The target was a NIPSNAP family containing protein from Pseudomonadota.

Target sequence: MILEERRYTLVPGGISQYIAQYGALGRESQERHLGKMVGCFQSEVGELNQLIFLWRYESMADRETRRAALMADARFAEFRKSVRALLVQQKNCILNAVVFPEATP

Starting minibinder sequence: SEERRRARARIADLFAALRVAEANGASDDDEDDFDGGGISASQLRRFARYRIGELLERHPELRPAFRAMSRALS

Backbone model:
């Protein structure tokens, strides 16, 4: 199981517009292909205009398969077109879980 | 061991991800498509080579199982 952090830097005022378009055009199609979103967060303090999505996949191969299907979906393509001008930068990070050693007697 | 089983699974997954990306027609285009895959084919190959190498160094007993795939990774 892996986690993907997708971090978007948006134009000033762009987060509210992105969220509105995502809810109207993008969320249903994206979750249909990728499964339930882990979470979505926006910057409160620190680096401004950041929107962060977290997604879970069974594996890297699962991610490649599911995202290819998502990128072929016409509804999601409509969403992407509607928000393209709001995006300044995108940074993605793929994460594995840390397994901590258990304390034992 | 559980760590060795996890390492084997991670190596196999990285090779599988490369095969899926090739089957999907992924190119060496380094342009980031906003809200697209976010990882180009060349980035995926670089990450996979590095990570597979690191895991096989830590678990050299796994090298025979992946020898053919490692040669194809050129």
């Amino acid at each position: 199981m892996i986690l993907e952090e997708r971090r978007y830097t948006l134009v000033p005022g762009g987060i509210s517009q992105y969220i509105a378009q995502y809810g109207a055009l993008g969320r249903e199609s994206q979750e249909r292909h990728l499964g339930k979103m882990v979470g979505c967060f926006q910057s409160e303090v620190g680096e401004l205009n950041q929107l962060i999505f977290l997604w879970r996949y069974e594996s890297m191969a699962d991610r490649e398969t599911r995202r290819a299907a998502l990128m072929a979906d016409a509804r999601f393509a409509e969403f992407r077109k509607s928000v393209r001008a709001l995006l300044v930068q995108q940074k993605n990070c793929i994460l594995n879980a840390v397994v901590f050693p258990e304390a034992t007697p | 061991s559980e760590e060795r089983r996890r390492a084997r699974a991670r190596i196999a997954d990285l090779f599988a991800a490369l095969r899926v990306a090739e089957a999907n027609g992924a190119s060496d285009d380094d342009e980031d498509d906003f809200d697209g895959g976010g990882i180009s084919a060349s980035q995926l190959r670089r990450f996979a080579r590095y990570r597979i190498g690191e895991l096989l160094e830590r678990h050299p007993e796994l090298r025979p199982a992946f020898r053919a795939m490692s040669r194809a990774l050129s």

All structures and outcomes below were computed by prediction rather than measured, and real binding may differ.

## Candidate 1

The first candidate carried R6->H/D13->E/F34->R. In the starting binder, R6 grazed target V99, and F34, in a loop, rested on target L87. D13, in the binder's first helix, hydrogen-bonded to target S59 and the backbone of M60 and A61. With these changes in place, predicted binding was far weaker than for the starting design, which was retained. No reliable bound arrangement emerged, and the loss could not be assigned to any one change.

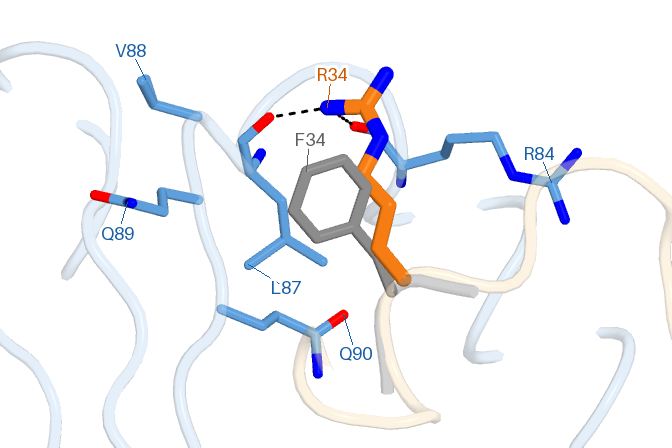
Binder change F34->R, with the old side chain in gray, the new one in orange, and target R84, L87, V88, Q89 and Q90 in blue. These views use one predicted model apiece and draw its polar contacts as dashes; a bond that most other predictions lack is treated as absent in the text.

## Candidate 2

F34->I/D35->A altered the binder loop, where F34 lay against target L87 and D35 hydrogen-bonded to target Y8. The variant was predicted to keep roughly the starting affinity and was not adopted. I34 still met target L87, while A35 touched target V88. The binder also shifted, and its R45 formed a salt bridge with target E64, which may have offset the lost hydrogen bond.

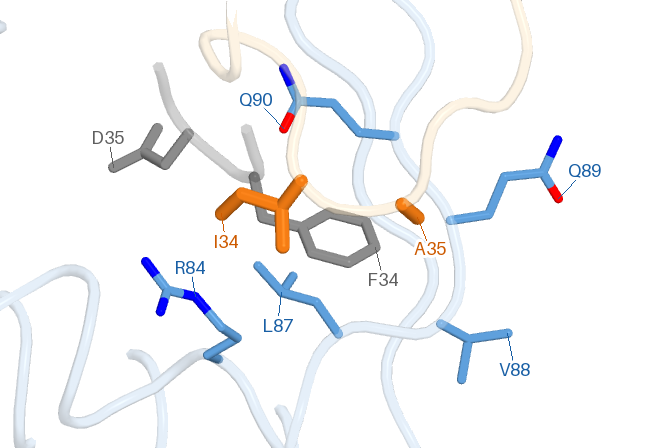
Binder changes F34->I/D35->A near target R84, L87 and V88, with the old binder laid onto the new pose.

## Candidate 3

The A17->V variant was built from the starting design, whose first-helix A17 sat against target M60 and A61. It was predicted to be the far weaker binder and was discarded. It could not be placed on the target with confidence, suggesting that branched valine did not fit where the helix approached so closely.

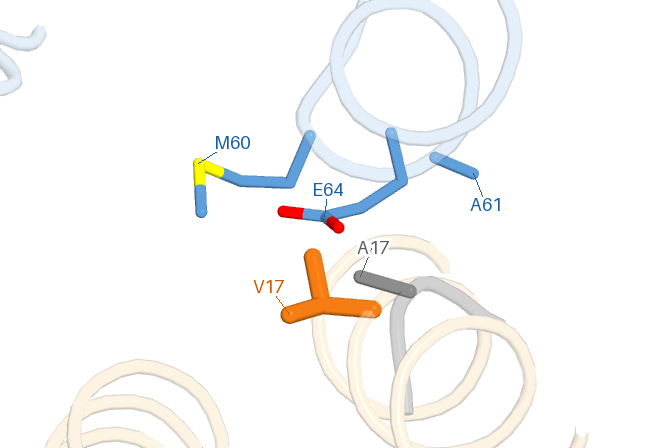
Binder change A17->V near target M60, A61 and E64, with the variant laid onto the earlier design's pose.

## Candidate 4

L14->Y replaced a leucine in the binder's first helix that only brushed target M60. With this change in place, predicted binding was stronger, and the candidate became the best design so far. Y14 packed against target M60, probably because its larger ring reached further toward the methionine, a residue that often pairs well with aromatics.

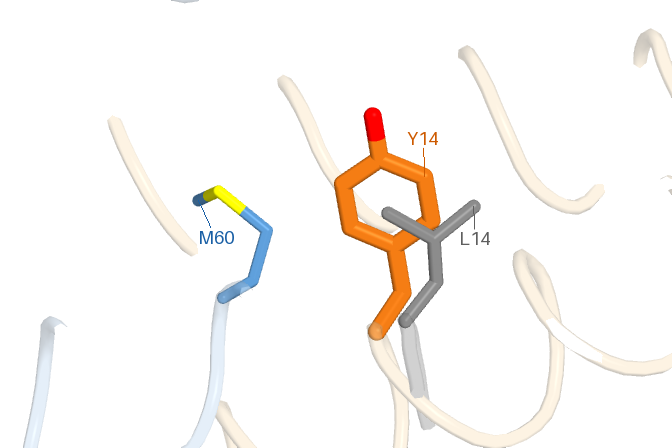
Binder change L14->Y beside target M60.

## Candidate 5

I39->L altered a binder loop residue in light contact with target N92 and I94. The variant was expected to keep about the affinity of the best design so far, and I39 was retained. L39 grazed only target N92. Exchanging similar hydrophobic side chains at a marginal contact apparently mattered little.

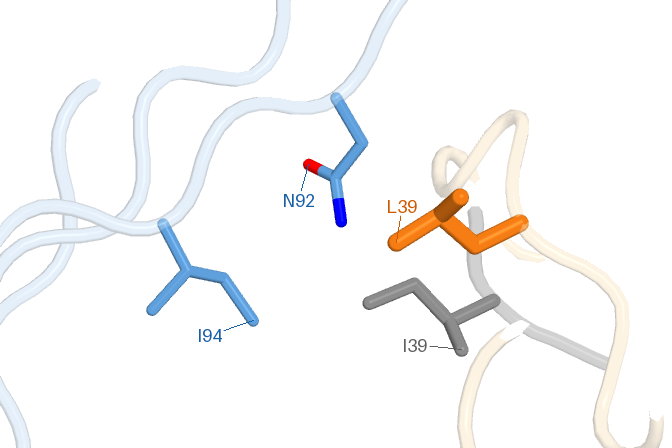
Binder change I39->L beside target N92 and I94.

## Candidate 6

The R4->E/Q43->E variant was built from the best design so far, in which neither first-helix R4 nor third-helix Q43 made lasting target contact. It was modelled as neither clearly stronger nor weaker and was set aside. The glutamates did not engage the target either, so the added negative charge was probably too remote to matter.

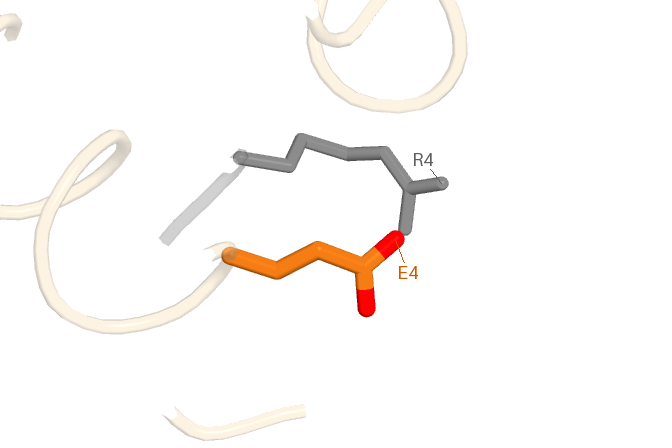
Binder change R4->E, with no target residue close enough to be drawn.

## Candidate 7

E31->D/I39->S/A65->S changed the binder's second helix, loop and fourth helix, respectively. Only I39 had reached the target, lightly, at N92 and I94. With these changes in place, predicted binding was weaker than for the best design so far, and they were dropped. None of the new residues held a target contact, and the binder shifted, bringing its F34 onto target R80. Losing the hydrophobic isoleucine may have loosened the loop, although that change was not isolated.

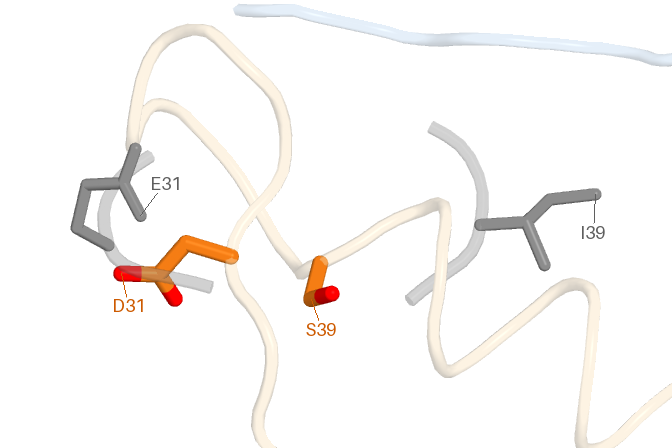
Binder changes E31->D/I39->S, with the old binder laid onto the new pose and no target residue near enough to show.

## Candidate 8

A21->Y enlarged a residue in the binder's first helix that just reached target E64. The variant was predicted to lose affinity and was not kept. Y21 also made only glancing contact with E64, so the ring appeared to add nothing useful, but the contacts did not explain the loss.

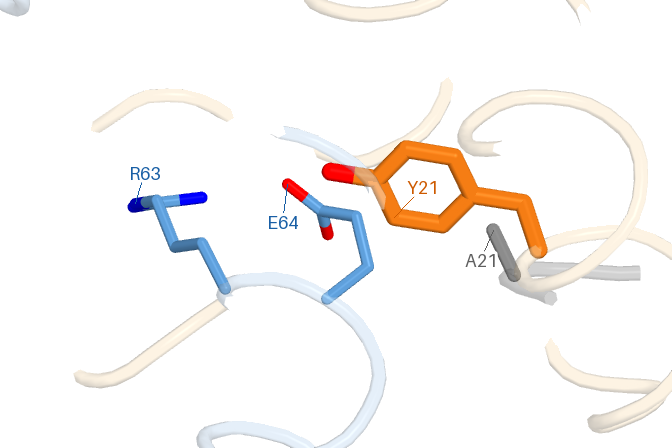
Binder change A21->Y near target R63 and E64.

## Candidate 9

The D13->R/E31->G variant was derived from the best design so far. Binder D13 had hydrogen-bonded to target S59 and the backbone of M60 and A61, whereas binder E31 had no stable target contact. The variant was the far weaker binder in the prediction and was rejected. No convincing complex formed. Arginine probably could not replace aspartate as a hydrogen-bond acceptor, though glycine may also have destabilized the second helix.

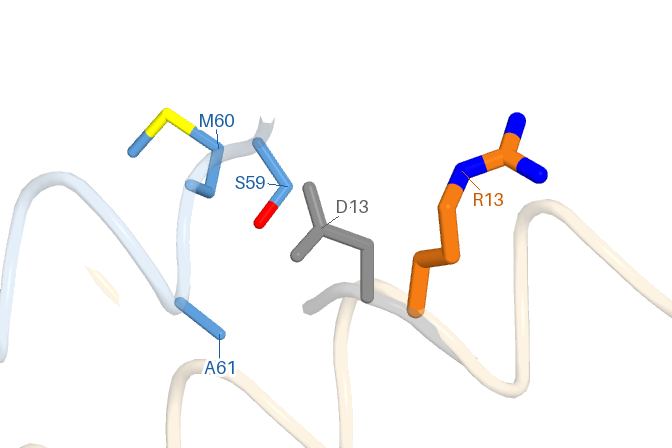
Binder change D13->R beside target S59, M60 and A61.

## Candidate 10

N24->V/F34->H replaced binder N24, a first-helix residue resting on target A68, and binder F34, which in the best design so far lay on target R84. With the pair in place, modelled binding was weaker, and neither change was kept. V24 preserved the contact with target A68, while H34 lay against target L87. The more polar histidine may have suited this surface less well, but the two effects could not be separated.

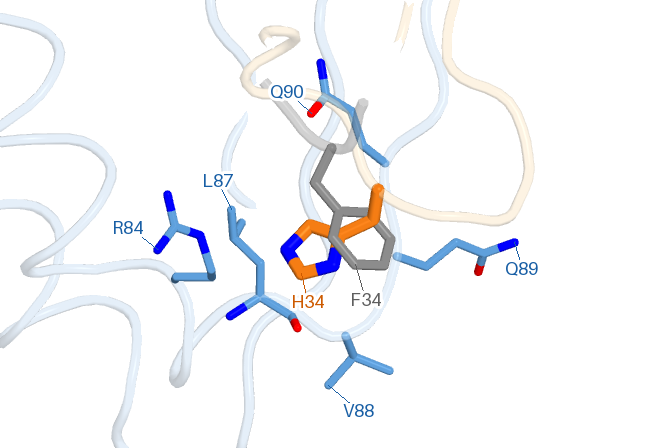
Binder change F34->H near target R84, L87, V88, Q89 and Q90.

## Candidate 11

D13->A removed the binder carboxylate that hydrogen-bonded to target S59, M60 and A61. The variant was predicted to lose much of its affinity and was discarded. It had no dependable placement on the target. This lone change suggested that D13 was an anchor: target M60 and A61 begin a helix, where exposed backbone NH groups favor a negatively charged acceptor.

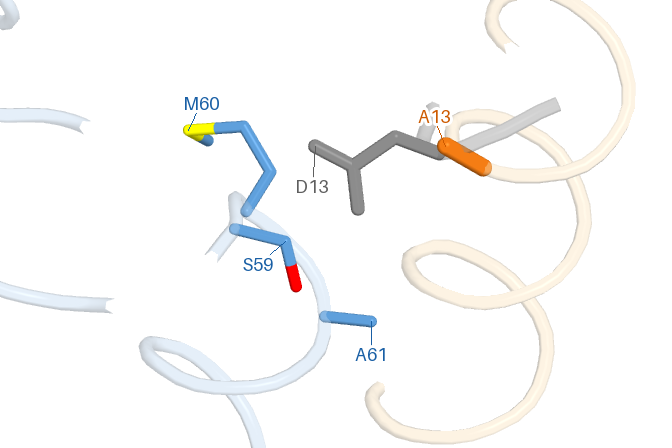
Binder change D13->A beside target S59, M60 and A61.

## Candidate 12

The I11->F/Y14->L variant was built from the best design so far. In the binder's first helix, I11 had no persistent target contact and Y14 lay against target M60. The variant was predicted to be much the weaker binder and was not adopted. Its position on the target was uncertain. Losing the tyrosine contact probably hurt, but the starting design had formed an interface with L14, so F11 likely contributed too, perhaps by disturbing the binder's own packing.

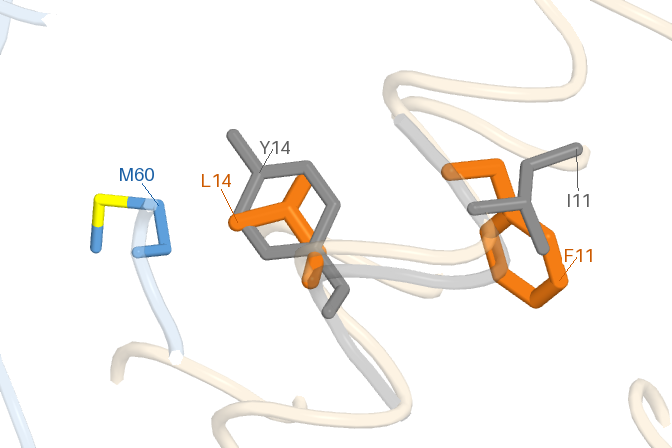
Binder changes I11->F/Y14->L, shown with target M60.

## Candidate 13

A21->R replaced the binder alanine that skimmed target E64. With arginine in place, predicted binding was stronger, and the change joined Y14 in the best design so far. R21 formed a salt bridge with target E64, which apparently outweighed the like charge of nearby target R63 and which tyrosine could not have supplied. In the loop, binder F34 gained packing against target V88 and Q89, and the backbone of binder G36 hydrogen-bonded to target R6.

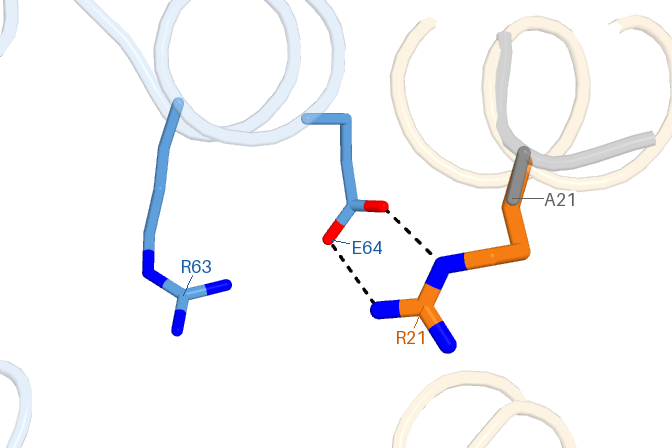
Binder change A21->R near target R63 and E64.

## Candidate 14

This candidate carried F34->Y/G36->S/L44->A. Binder F34 had lain along target L87 through Q90, binder G36 had made backbone hydrogen bonds to target R6 and R67, and third-helix L44 had brushed target M60 and E64. The variant was expected to suffer a large loss of affinity and was dropped.

Y34 packed against target R80, R84 and L87, with hydrogen bonds to R80 and Q90. S36 only grazed target R6 and R67, and A44 lost contact. Binder G37 also lost backbone hydrogen bonds to target R6 and R63, and binder I39 left target I94. The loop may have needed glycine's flexibility at position 36, although the other changes could also have been responsible.

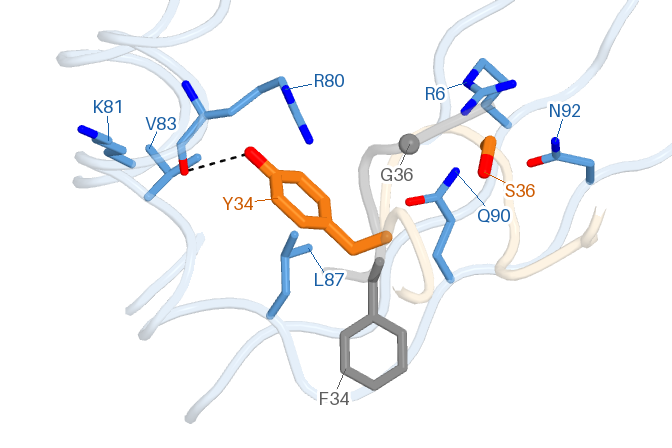
Binder changes F34->Y/G36->S near target R6, R80, L87 and Q90.

## Candidate 15

The V20->I/G37->Y variant was made from the best design so far. Its first-helix V20 had rested on target E64 and T65, and its G37 backbone had hydrogen-bonded to target R6, R63 and N92. The variant was the stronger binder in the prediction, and both changes were carried forward.

I20 contacted target A61 and E64. Y37 kept the backbone bonds to target R6 and R63 and laid its ring against R67, A68 and M71. Binder R21 gained packing against target E64, while binder A17 lost it with target A61. Greater coverage of this target helix plausibly explained the gain, though neither change was tested alone.

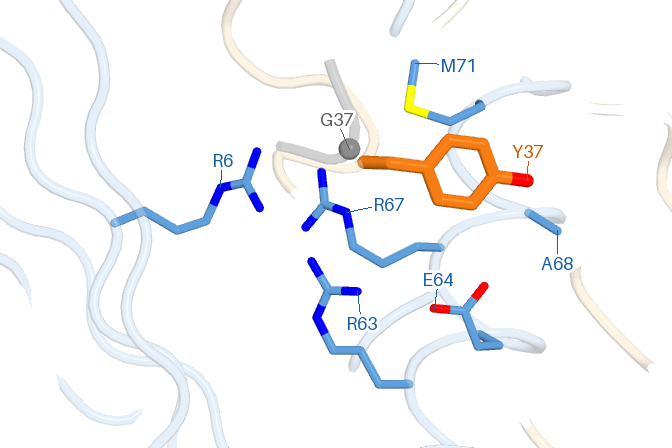
Binder change G37->Y among target R6, R63, R67, A68 and M71.

## Candidate 16

D13->T/A17->M replaced the binder aspartate bonded to target S59, M60 and A61, and the binder alanine lying against target M60. The variant was predicted to lose a great deal of affinity and was rejected. T13 only skimmed target S59 and A61. M17 reached target M60 and E64, and binder I39 gained target R63, but binder Y14 and D35 lost their packing against target M60 and F76, respectively. The missing hydrogen bonds and crowding at position 17 may both have contributed.

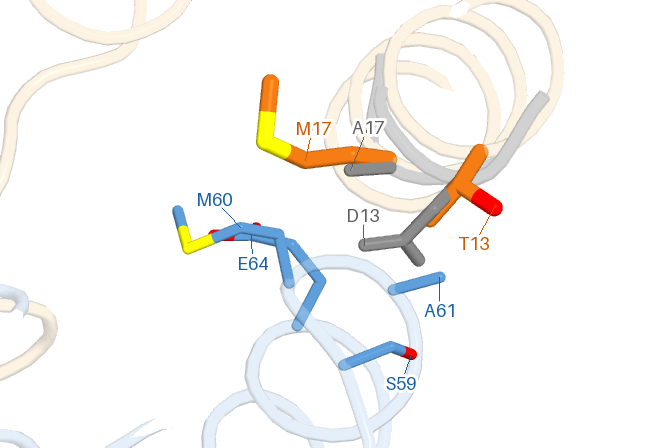
Binder changes D13->T/A17->M beside target S59, M60, A61 and E64.

## Candidate 17

This candidate combined R4->E/F34->V/G38->L. Binder R4 had no lasting target contact. Binder F34 had lain against target R84, L87, Q89 and Q90, with a backbone hydrogen bond to R80, and binder G38 had lightly touched target R6, R63, Q90 and N92. With these changes in place, predicted binding was stronger than for the best design so far, and all three were kept.

V34 retained the backbone bond and packed against target R80, R84 and L87, while L38 settled against target R6, Q90 and N92. Binder D35 traded a hydrogen bond to target Y18 for one to Q30 and a salt bridge with R67. Binder Y37 lost its backbone bond to target R6 and its packing against A68. Since binder E4 stayed off the interface, the gain probably arose from the loop changes.

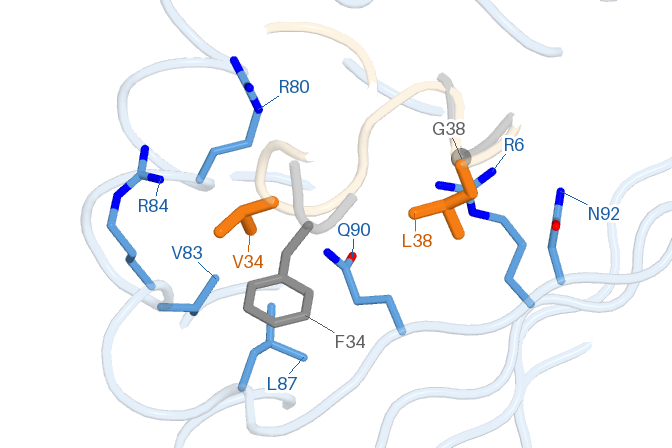
Binder changes F34->V/G38->L among target R6, R80, R84, L87, Q90 and N92.

## Candidate 18

The L44->E variant was built from the best design so far, whose third-helix L44 made slight contact with target M60 and E64. It was predicted to be the far weaker binder and was discarded. E44 placed a negative charge beside target E64, and binder R21 lost its salt bridge to that residue, making repulsion the likely cause. Binder I39 also left target I94. New contacts from binder Y37 to the target A68 backbone and from binder L38 to target K91 apparently did not compensate.

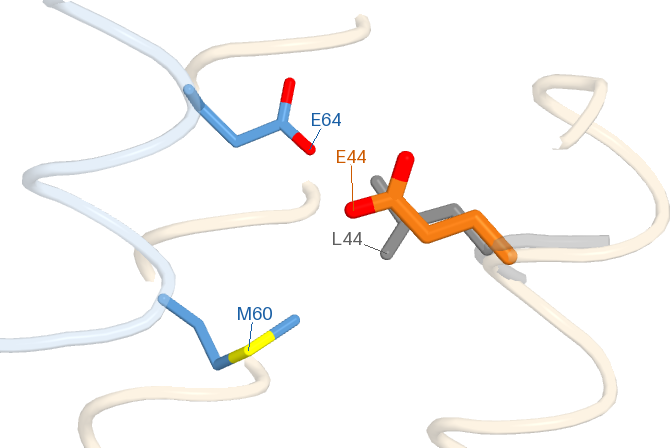
Binder change L44->E near target M60 and E64.

## The final design

Candidate 17 was the best overall. It differed from the start by R4->E/L14->Y/V20->I/A21->R/F34->V/G37->Y/G38->L and was predicted to bind far more strongly, through a confidently modelled interface.

Final binder sequence: SEEERRARARIADYFAALRIREANGASDDDEDDVDGYLISASQLRRFARYRIGELLERHPELRPAFRAMSRALS

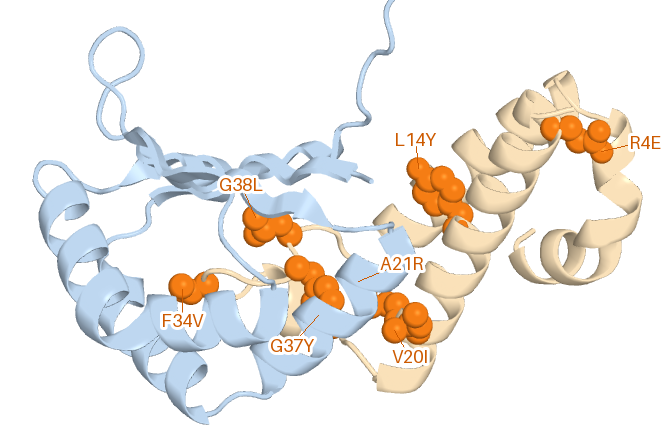
The whole final complex, with the target in pale blue, the binder in pale orange, and side chains that differ from the start as orange spheres.

## What the predictions favored

The binder's first helix and the loop from positions 33 to 39 carried the interface. Along the helix, the predictions favored aspartate at 13 to cap the target helix beginning at M60, an aromatic ring at 14 and a small alanine at 17 against target M60, and arginine at 21 to pair with target E64. Binder I20 and N24 extended the contact across target A61, E64 and A68.

In the loop, the favored design had aspartate at 35 between target R6 and R67, glycine at 36 for backbone hydrogen bonding, and tyrosine at 37 against target R67. Aliphatic side chains at 34, 38 and 39 lay near target L87, N92 and I94, respectively. These loop preferences, like that for I20, were less certain because they came mostly from combined changes.

The predictions argued against replacing binder D13, enlarging A17, putting tyrosine at 21, or placing a negative charge at 44 beside target E64. More tentatively, they also disfavored polar groups at binder position 34 and a side chain at 36.